Biochemist: The target is the LexA repressor from Pseudomonadota, possibly just one domain of it: MTPRQEQVLAFVRRFKAENQMPPTRMEIAAHFGFRSPNAAEEHLRALAKKGHVFLKPNCARGIYVTGD

The starting nanobody, numbered sequentially along the chain, is: DVQLVESGGGSVQAGGSLRLSCAASGKIPNIYNMGWFRQAPGKEREGVAAGLIHLSSTYYADSVKGRFTVSLDNAENTVYLQMNSLKPEDTALYYCAAKDFPSLYLLETSRMDYWGQGTQVTVSS

Structural biologist: Every structure and binding outcome here comes from computation rather than measurement.

Biochemist: The first trial puts methionine in place of Phe101 and glycine in place of Ser103, in the binder's CDR3. Phe101 lies against target Phe11, Arg14, Phe15 and Glu18, and Ser103 against Glu18. Is predicted binding better or worse?

Structural biologist: Far worse than the reference, our best design so far. The variant cannot be placed reliably on the target. Losing the ring, loosening the loop, or both could be responsible.

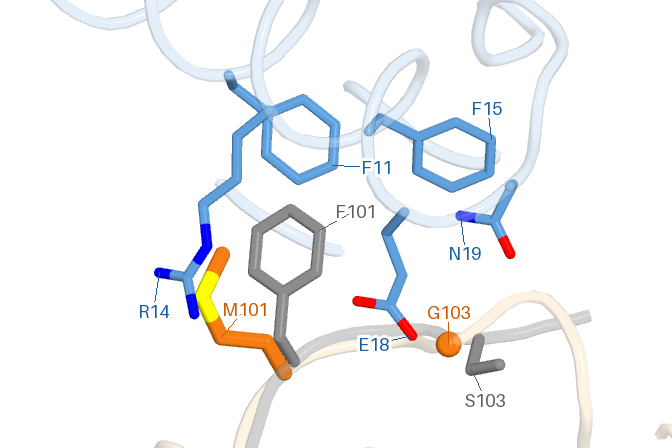
Methionine 101 and glycine 103 laid onto the earlier pose near target Phe11, Arg14, Phe15, Glu18 and Asn19, with old side chains gray, new ones orange and target residues blue. Only one of the repeated predictions is pictured each time, with dashes for its possible hydrogen bonds; a bond that most other predictions lack is treated as absent in the text.

Biochemist: Next come arginine in place of His54, in CDR2, and phenylalanine in place of Tyr105, in CDR3. His54 grazes target Ala30; Tyr105 rests on target Asn19 and hydrogen-bonds to its backbone. Stronger or weaker in the model?

Structural biologist: Stronger, so both substitutions enter the reference. Phe105 still rests on Asn19 without the hydrogen bond, and Arg54 finds no lasting partner. The contacts don't explain the gain.

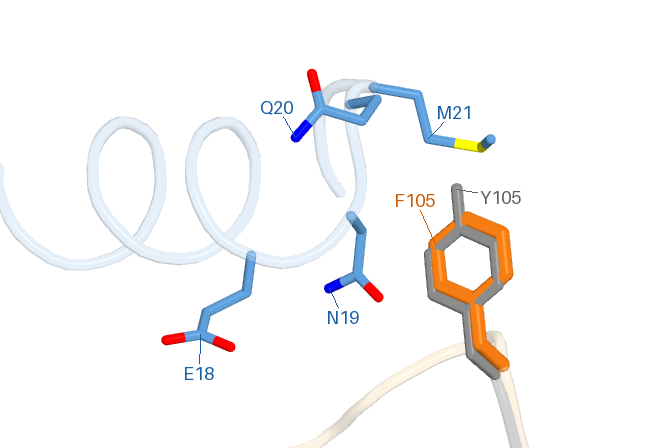
Phenylalanine in place of Tyr105, beside target Glu18, Asn19, Gln20 and Met21.

Biochemist: Now histidine in place of Lys99 and tyrosine in place of Pro102, both in CDR3. Lys99 forms a salt bridge with target Glu18. Pro102 contacts target Phe11 and Phe15, and its backbone hydrogen-bonds to Asn19. Does this improve or spoil predicted binding?

Structural biologist: It spoils it badly. Tyr102 keeps proline's contacts and adds packing and a hydrogen bond with target His31, while binder Asp100 pairs with target Arg14. However, His99 only hydrogen-bonds to Glu18, and losing that charge pair may be costly.

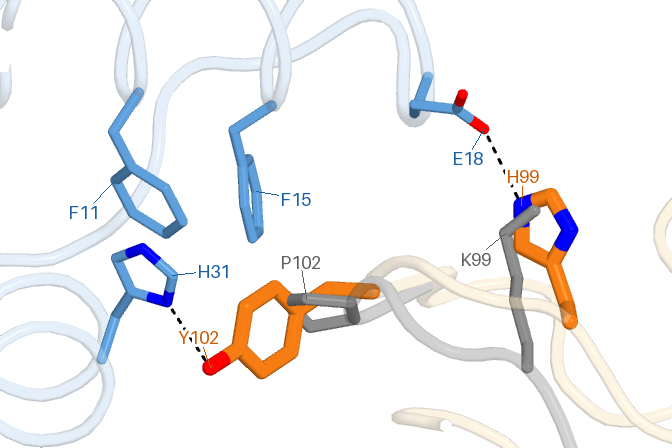
Tyrosine 102 and histidine 99, with target Phe11, Phe15, Glu18 and His31.

Biochemist: Is tyrosine in place of Pro102 predicted to be favourable alone, at that same site by target Phe11 and Phe15?

Structural biologist: No, unfavourable, so proline stays. The His31 contacts and Asp100 salt bridge reappear, so they don't account for the loss; perhaps the loop misses proline's rigidity. The milder drop suggests His99 did harm of its own.

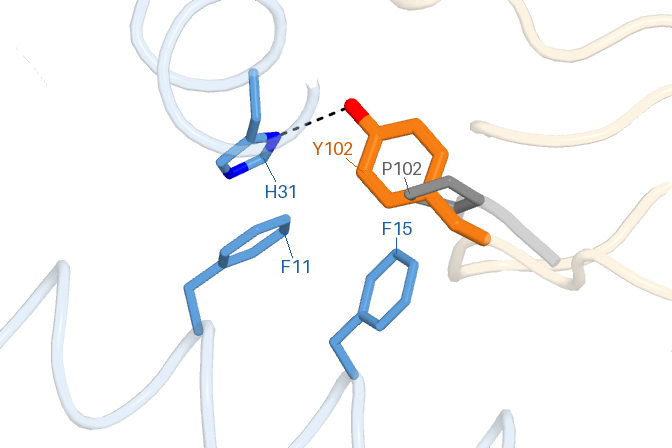
Tyrosine in place of Pro102, near target Phe11, Phe15 and His31.

Biochemist: Take leucine in place of Phe101, which covers target Phe11, Arg14, Phe15 and Glu18, with arginine in place of Leu104. That CDR3 leucine touches target Phe15, Asn19 and Met21, with a backbone hydrogen bond to Asn19. Is modelled binding gained or reduced?

Structural biologist: Reduced. Leu101 keeps the same neighbours, but Arg104 leaves Phe15, and binder Phe105 leaves Asn19. New polar contacts, including one from Arg104 to the Asn19 backbone, apparently cannot replace that packing.

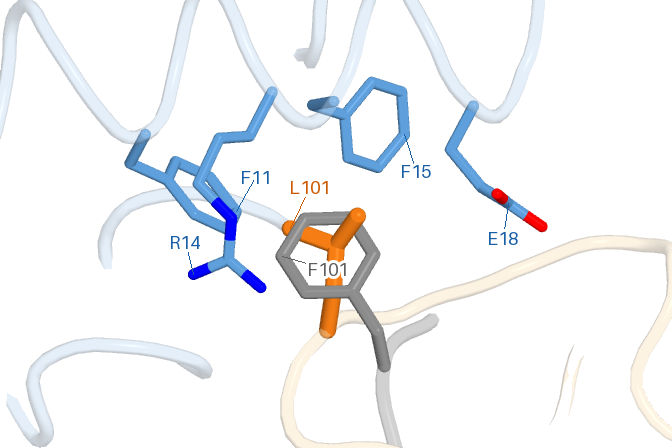
Leucine in place of Phe101, against target Phe11, Arg14, Phe15 and Glu18.

Biochemist: This trial combines threonine in place of Asn33, a CDR1 residue with no stable target contact, and tyrosine in place of Pro102, by target Phe11 and Phe15. Would predicted binding be better or worse?

Structural biologist: Better, and both are carried forward. Tyr102 contacts Phe11 and hydrogen-bonds to target His31, binder Arg54 settles against His31, and Asp100 pairs with target Arg14. Since tyrosine alone lost ground, Thr33 makes the difference here. It has no steady target contact, so it may help position the loops.

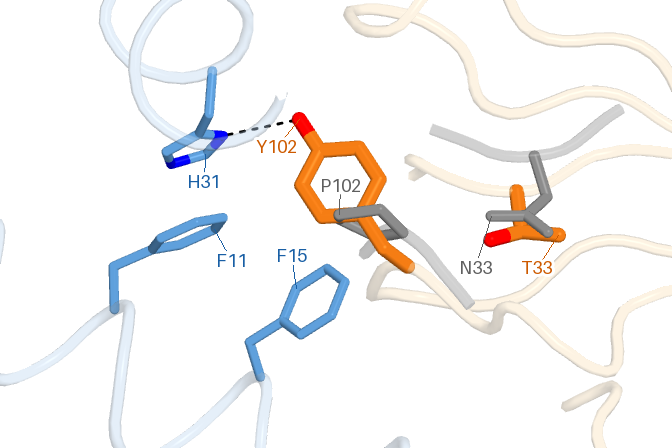
Tyrosine 102 and threonine 33, with target Phe11, Phe15 and His31.

Biochemist: What about serine in place of Arg54 and leucine in place of Phe105? Arg54 now lies against target His31 and hydrogen-bonds to its backbone; Phe105 rests on target Asn19. Stronger or weaker in the prediction?

Structural biologist: Weaker. Ser54 only brushes target Ala30, and Leu105 loses steady contact. Both probably lack the necessary reach, though their effects can't be separated.

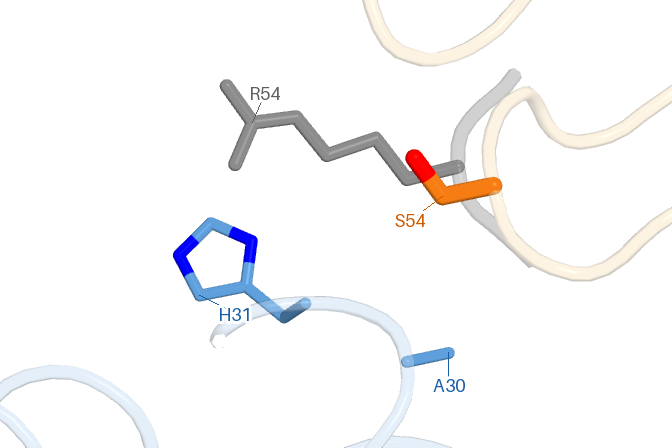
Serine in place of Arg54, near target Ala30 and His31.

Biochemist: Next, tyrosine in place of both Phe101 and Leu104, which touch target Phe15 among other residues. Does that tend to improve or spoil modelled binding?

Structural biologist: It tends to spoil it. Tyr104 adds a hydrogen bond to target Glu27, but Tyr101 loses Phe15. Binder Arg54 and Leu55 also stop packing against target His31 and Ala30, respectively. The extra bulk may shift the binder.

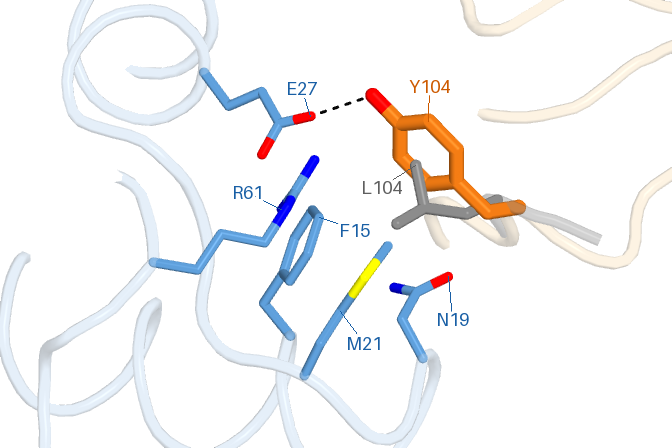
Tyrosine in place of Leu104, among target Phe15, Asn19, Met21, Glu27 and Arg61.

Biochemist: Is alanine in place of Thr109, a CDR3 residue without a lasting target contact, expected to be favourable?

Structural biologist: Neutral in the prediction, and the reference stands. Alanine doesn't engage the target either, which plausibly explains the indifference.

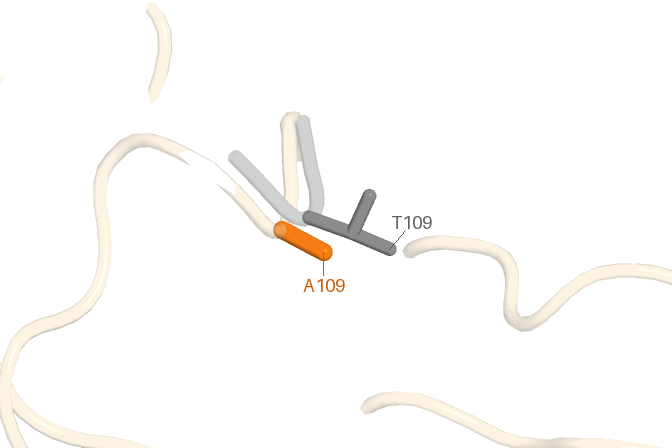
Alanine in place of Thr109, with no target residue close enough to draw.

Biochemist: Consider valine in place of Ile53 and phenylalanine in place of Tyr102. Ile53, in CDR2, has no steady target contact; Tyr102 touches target Phe11 and hydrogen-bonds to His31. Is predicted binding gained or reduced?

Structural biologist: Reduced. Phe102 touches Phe11 and Phe15 but leaves His31. Binder Arg54's packing on His31 and Asp100's salt bridge also go, though binder Tyr32 gains a hydrogen bond to His31. The missing hydroxyl is a likely cause, but Val53, still off the interface, may contribute.

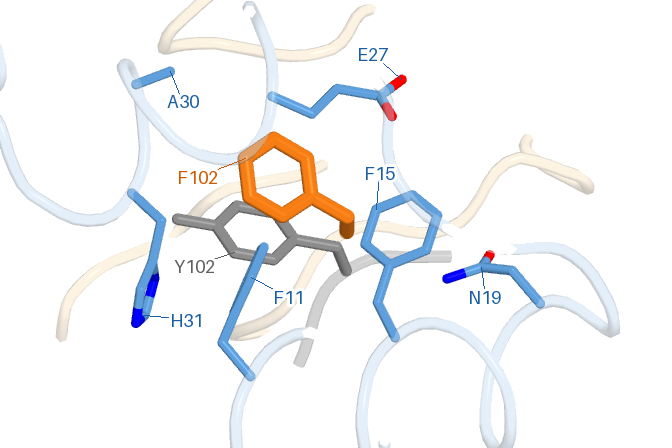
Phenylalanine in place of Tyr102, with target Phe11, Phe15, Asn19, Glu27, Ala30 and His31.

Biochemist: Then methionine in place of Tyr32, which reaches from CDR1 to target His31, and tryptophan in place of Phe101, beside target Phe11 and Phe15. Better or worse in the model?

Structural biologist: Worse than the reference. Met32 loses hold of the target, and Trp101, like tyrosine earlier, loses Phe15. Larger rings may sit poorly there, although either substitution could explain the drop.

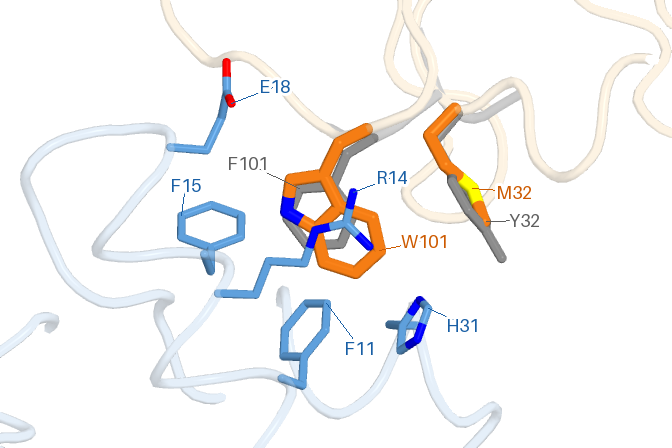
Tryptophan 101 and methionine 32, with target Phe11, Arg14, Phe15, Glu18 and His31.

Biochemist: Now asparagine in place of Leu55 and glutamine in place of Leu104. Leu55, in CDR2, contacts target Glu27 and Ala30; Leu104 contacts target Phe15, Asn19 and Met21. Is computed binding stronger or weaker?

Structural biologist: Much weaker, with no trustworthy binding arrangement. Polar amides probably substitute poorly for the leucines' hydrophobic packing.

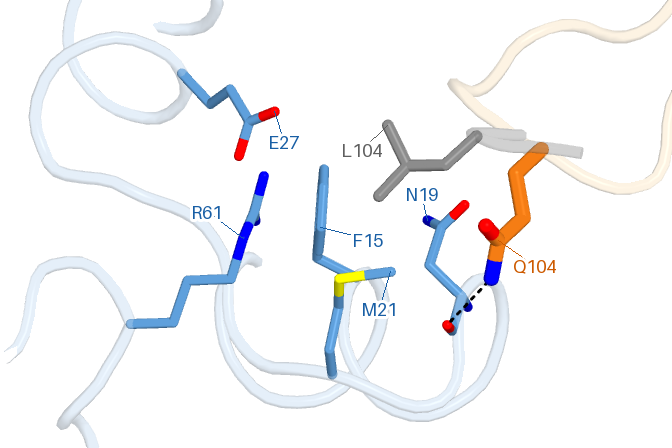
Glutamine in place of Leu104, near target Phe15, Asn19, Met21, Glu27 and Arg61.

Biochemist: Does serine in place of Asn30, a CDR1 residue with no stable target contact, improve or spoil predicted binding?

Structural biologist: It seems to do neither, so Asn30 stays. One small polar residue replaces another, and neither engages the target.

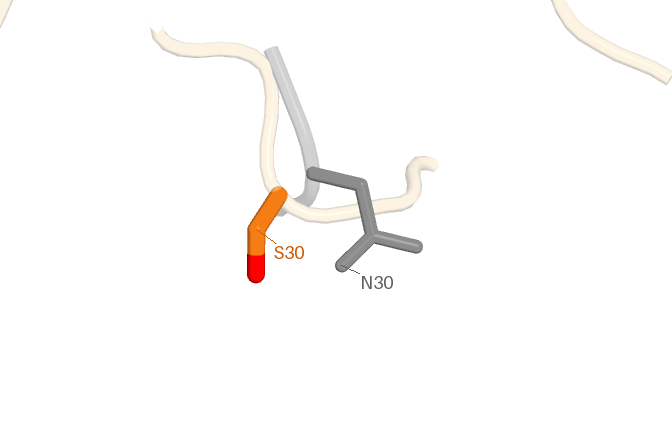
Serine in place of Asn30, with no target residue near enough to show.

Biochemist: Is serine in place of Arg54, with valine in place of Leu104, predicted to be favourable? Those residues meet target His31 and the Phe15, Asn19 and Met21 patch, respectively.

Structural biologist: No, highly unfavourable. Ser54 again just skims target Ala30, while Val104 keeps leucine's partners. The drop exceeds that of the earlier serine trial, hinting that shorter, branched valine fits less snugly, but nothing isolates it.

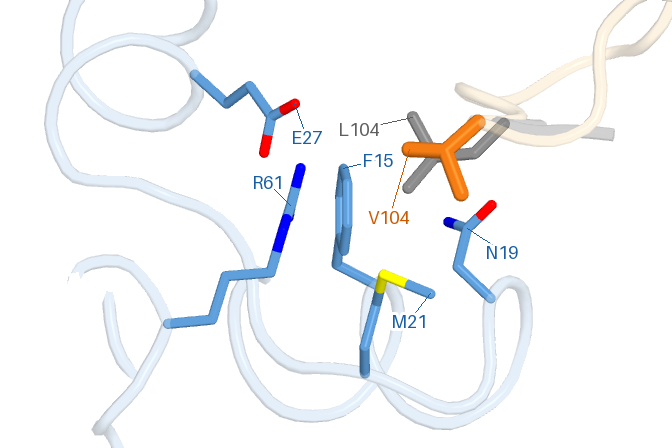
Valine in place of Leu104, with target Phe15, Asn19, Met21, Glu27 and Arg61.

Biochemist: Take isoleucine in place of both Tyr102, which contacts target Phe11 and His31, and Leu104, which contacts target Phe15, Asn19 and Met21. Is modelled binding gained or reduced?

Structural biologist: Greatly reduced. Ile102 trades those partners for target Phe15 and Glu27, Ile104 leaves Phe15, and binder Arg54 stops packing against His31. The backbone hydrogen bonds to Asn19 survive, which suggests side-chain shape matters beyond simple hydrophobicity.

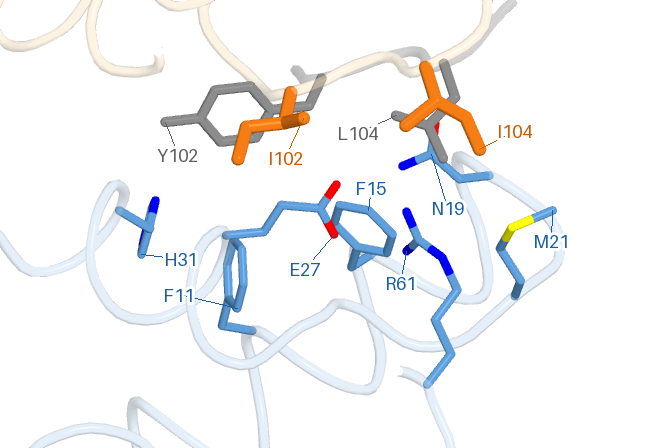
Isoleucines 102 and 104, among target Phe11, Phe15, Asn19, Met21, Glu27, His31 and Arg61.

Biochemist: Would alanine in place of Leu106, a CDR3 residue lacking steady target contact, give better or worse predicted binding?

Structural biologist: Better, and it joins the reference. Ala106 doesn't engage the target either, but binder Phe105 now reaches target Met21, and binder Leu55 reaches His31. Trimming the side chain may let the loops settle closer.

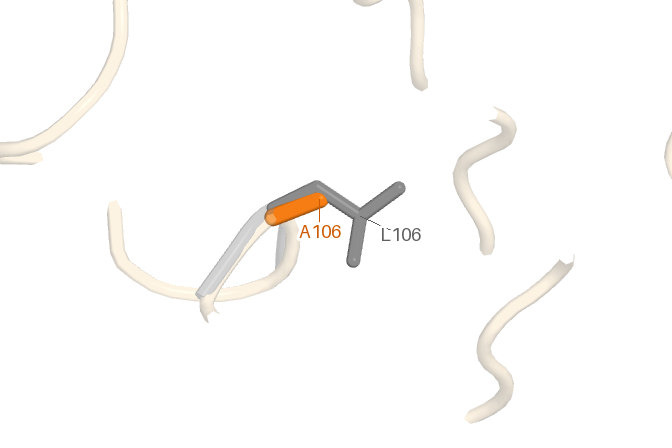
Alanine in place of Leu106, with no target residue close enough to draw.

Biochemist: And glutamine in place of Lys99, the salt-bridge partner of target Glu18: stronger or weaker in the model?

Structural biologist: Weaker. Gln99 manages only a hydrogen bond to Glu18. As with histidine, that suggests the positive charge matters.

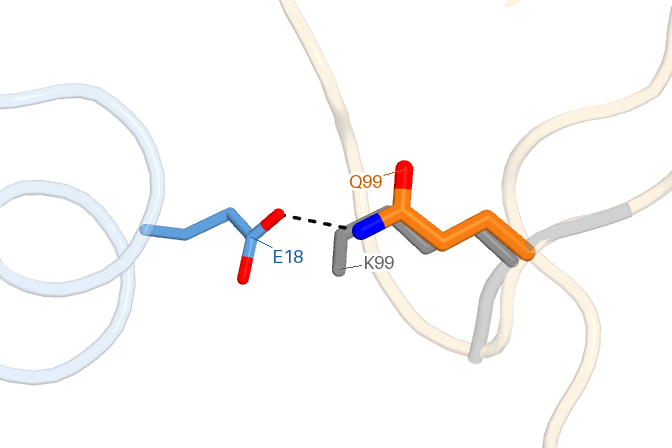
Glutamine in place of Lys99, facing target Glu18.

Biochemist: Now histidine in place of Leu55 and leucine in place of Tyr102. Leu55 touches target Glu27, Ala30 and His31; Tyr102 touches target Phe11, Phe15 and His31, hydrogen-bonding to the latter. Does this improve or spoil predicted binding?

Structural biologist: It spoils it severely. His55 keeps only Ala30, and Leu102 only Phe15 and the backbone bond to Asn19. Both abandon His31, a likely reason for the loss.

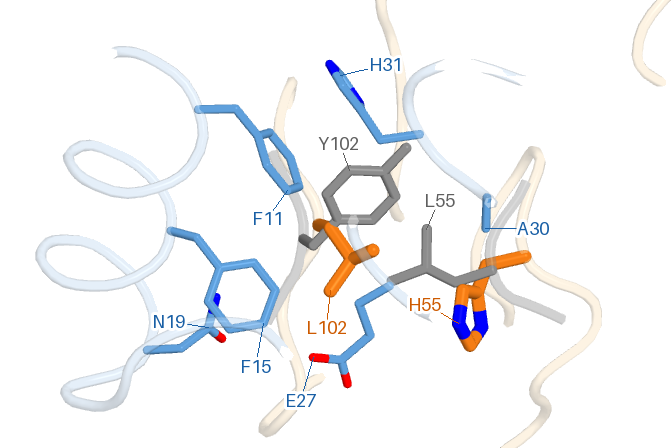
Leucine 102 and histidine 55, with target Phe11, Phe15, Asn19, Glu27, Ala30 and His31.

Biochemist: Which design is best overall?

Structural biologist: The one carrying Thr33, Arg54, Tyr102, Phe105 and Ala106. It has a confidently modelled interface and is predicted to bind far better than the start: DVQLVESGGGSVQAGGSLRLSCAASGKIPNIYTMGWFRQAPGKEREGVAAGLIRLSSTYYADSVKGRFTVSLDNAENTVYLQMNSLKPEDTALYYCAAKDFYSLFALETSRMDYWGQGTQVTVSS

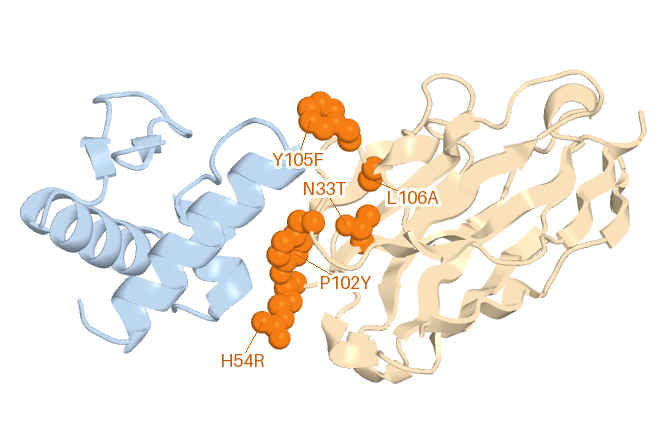
The final complex, with the target pale blue, the binder pale orange and side chains that differ from the start as orange spheres.

Biochemist: What does this target want from a binder?

Structural biologist: The predictions favour a closely fitted, hydrophobic CDR3: Phe101 against target Phe11 and Phe15, Leu104 against Phe15 and Met21, and Phe105 over Asn19 and Met21. The backbone at binder positions 102 and 104 hydrogen-bonds to target Asn19. Charges flank this patch, with binder Lys99 meeting target Glu18 and binder Asp100 meeting target Arg14.

Around target His31, they favour the binder's aromatic Tyr32, long Arg54, hydrophobic Leu55 and hydrogen-bonding Tyr102, the last only when accompanied by Thr33. Just off the interface, a small residue suits position 106.

They disfavour removing the charge at 99, shortening 54, making 55 polar, or changing the size, branching or polarity of 101 and 104, although most of that evidence comes from paired substitutions. Extra hydrogen bonds alone do not guarantee better predicted binding.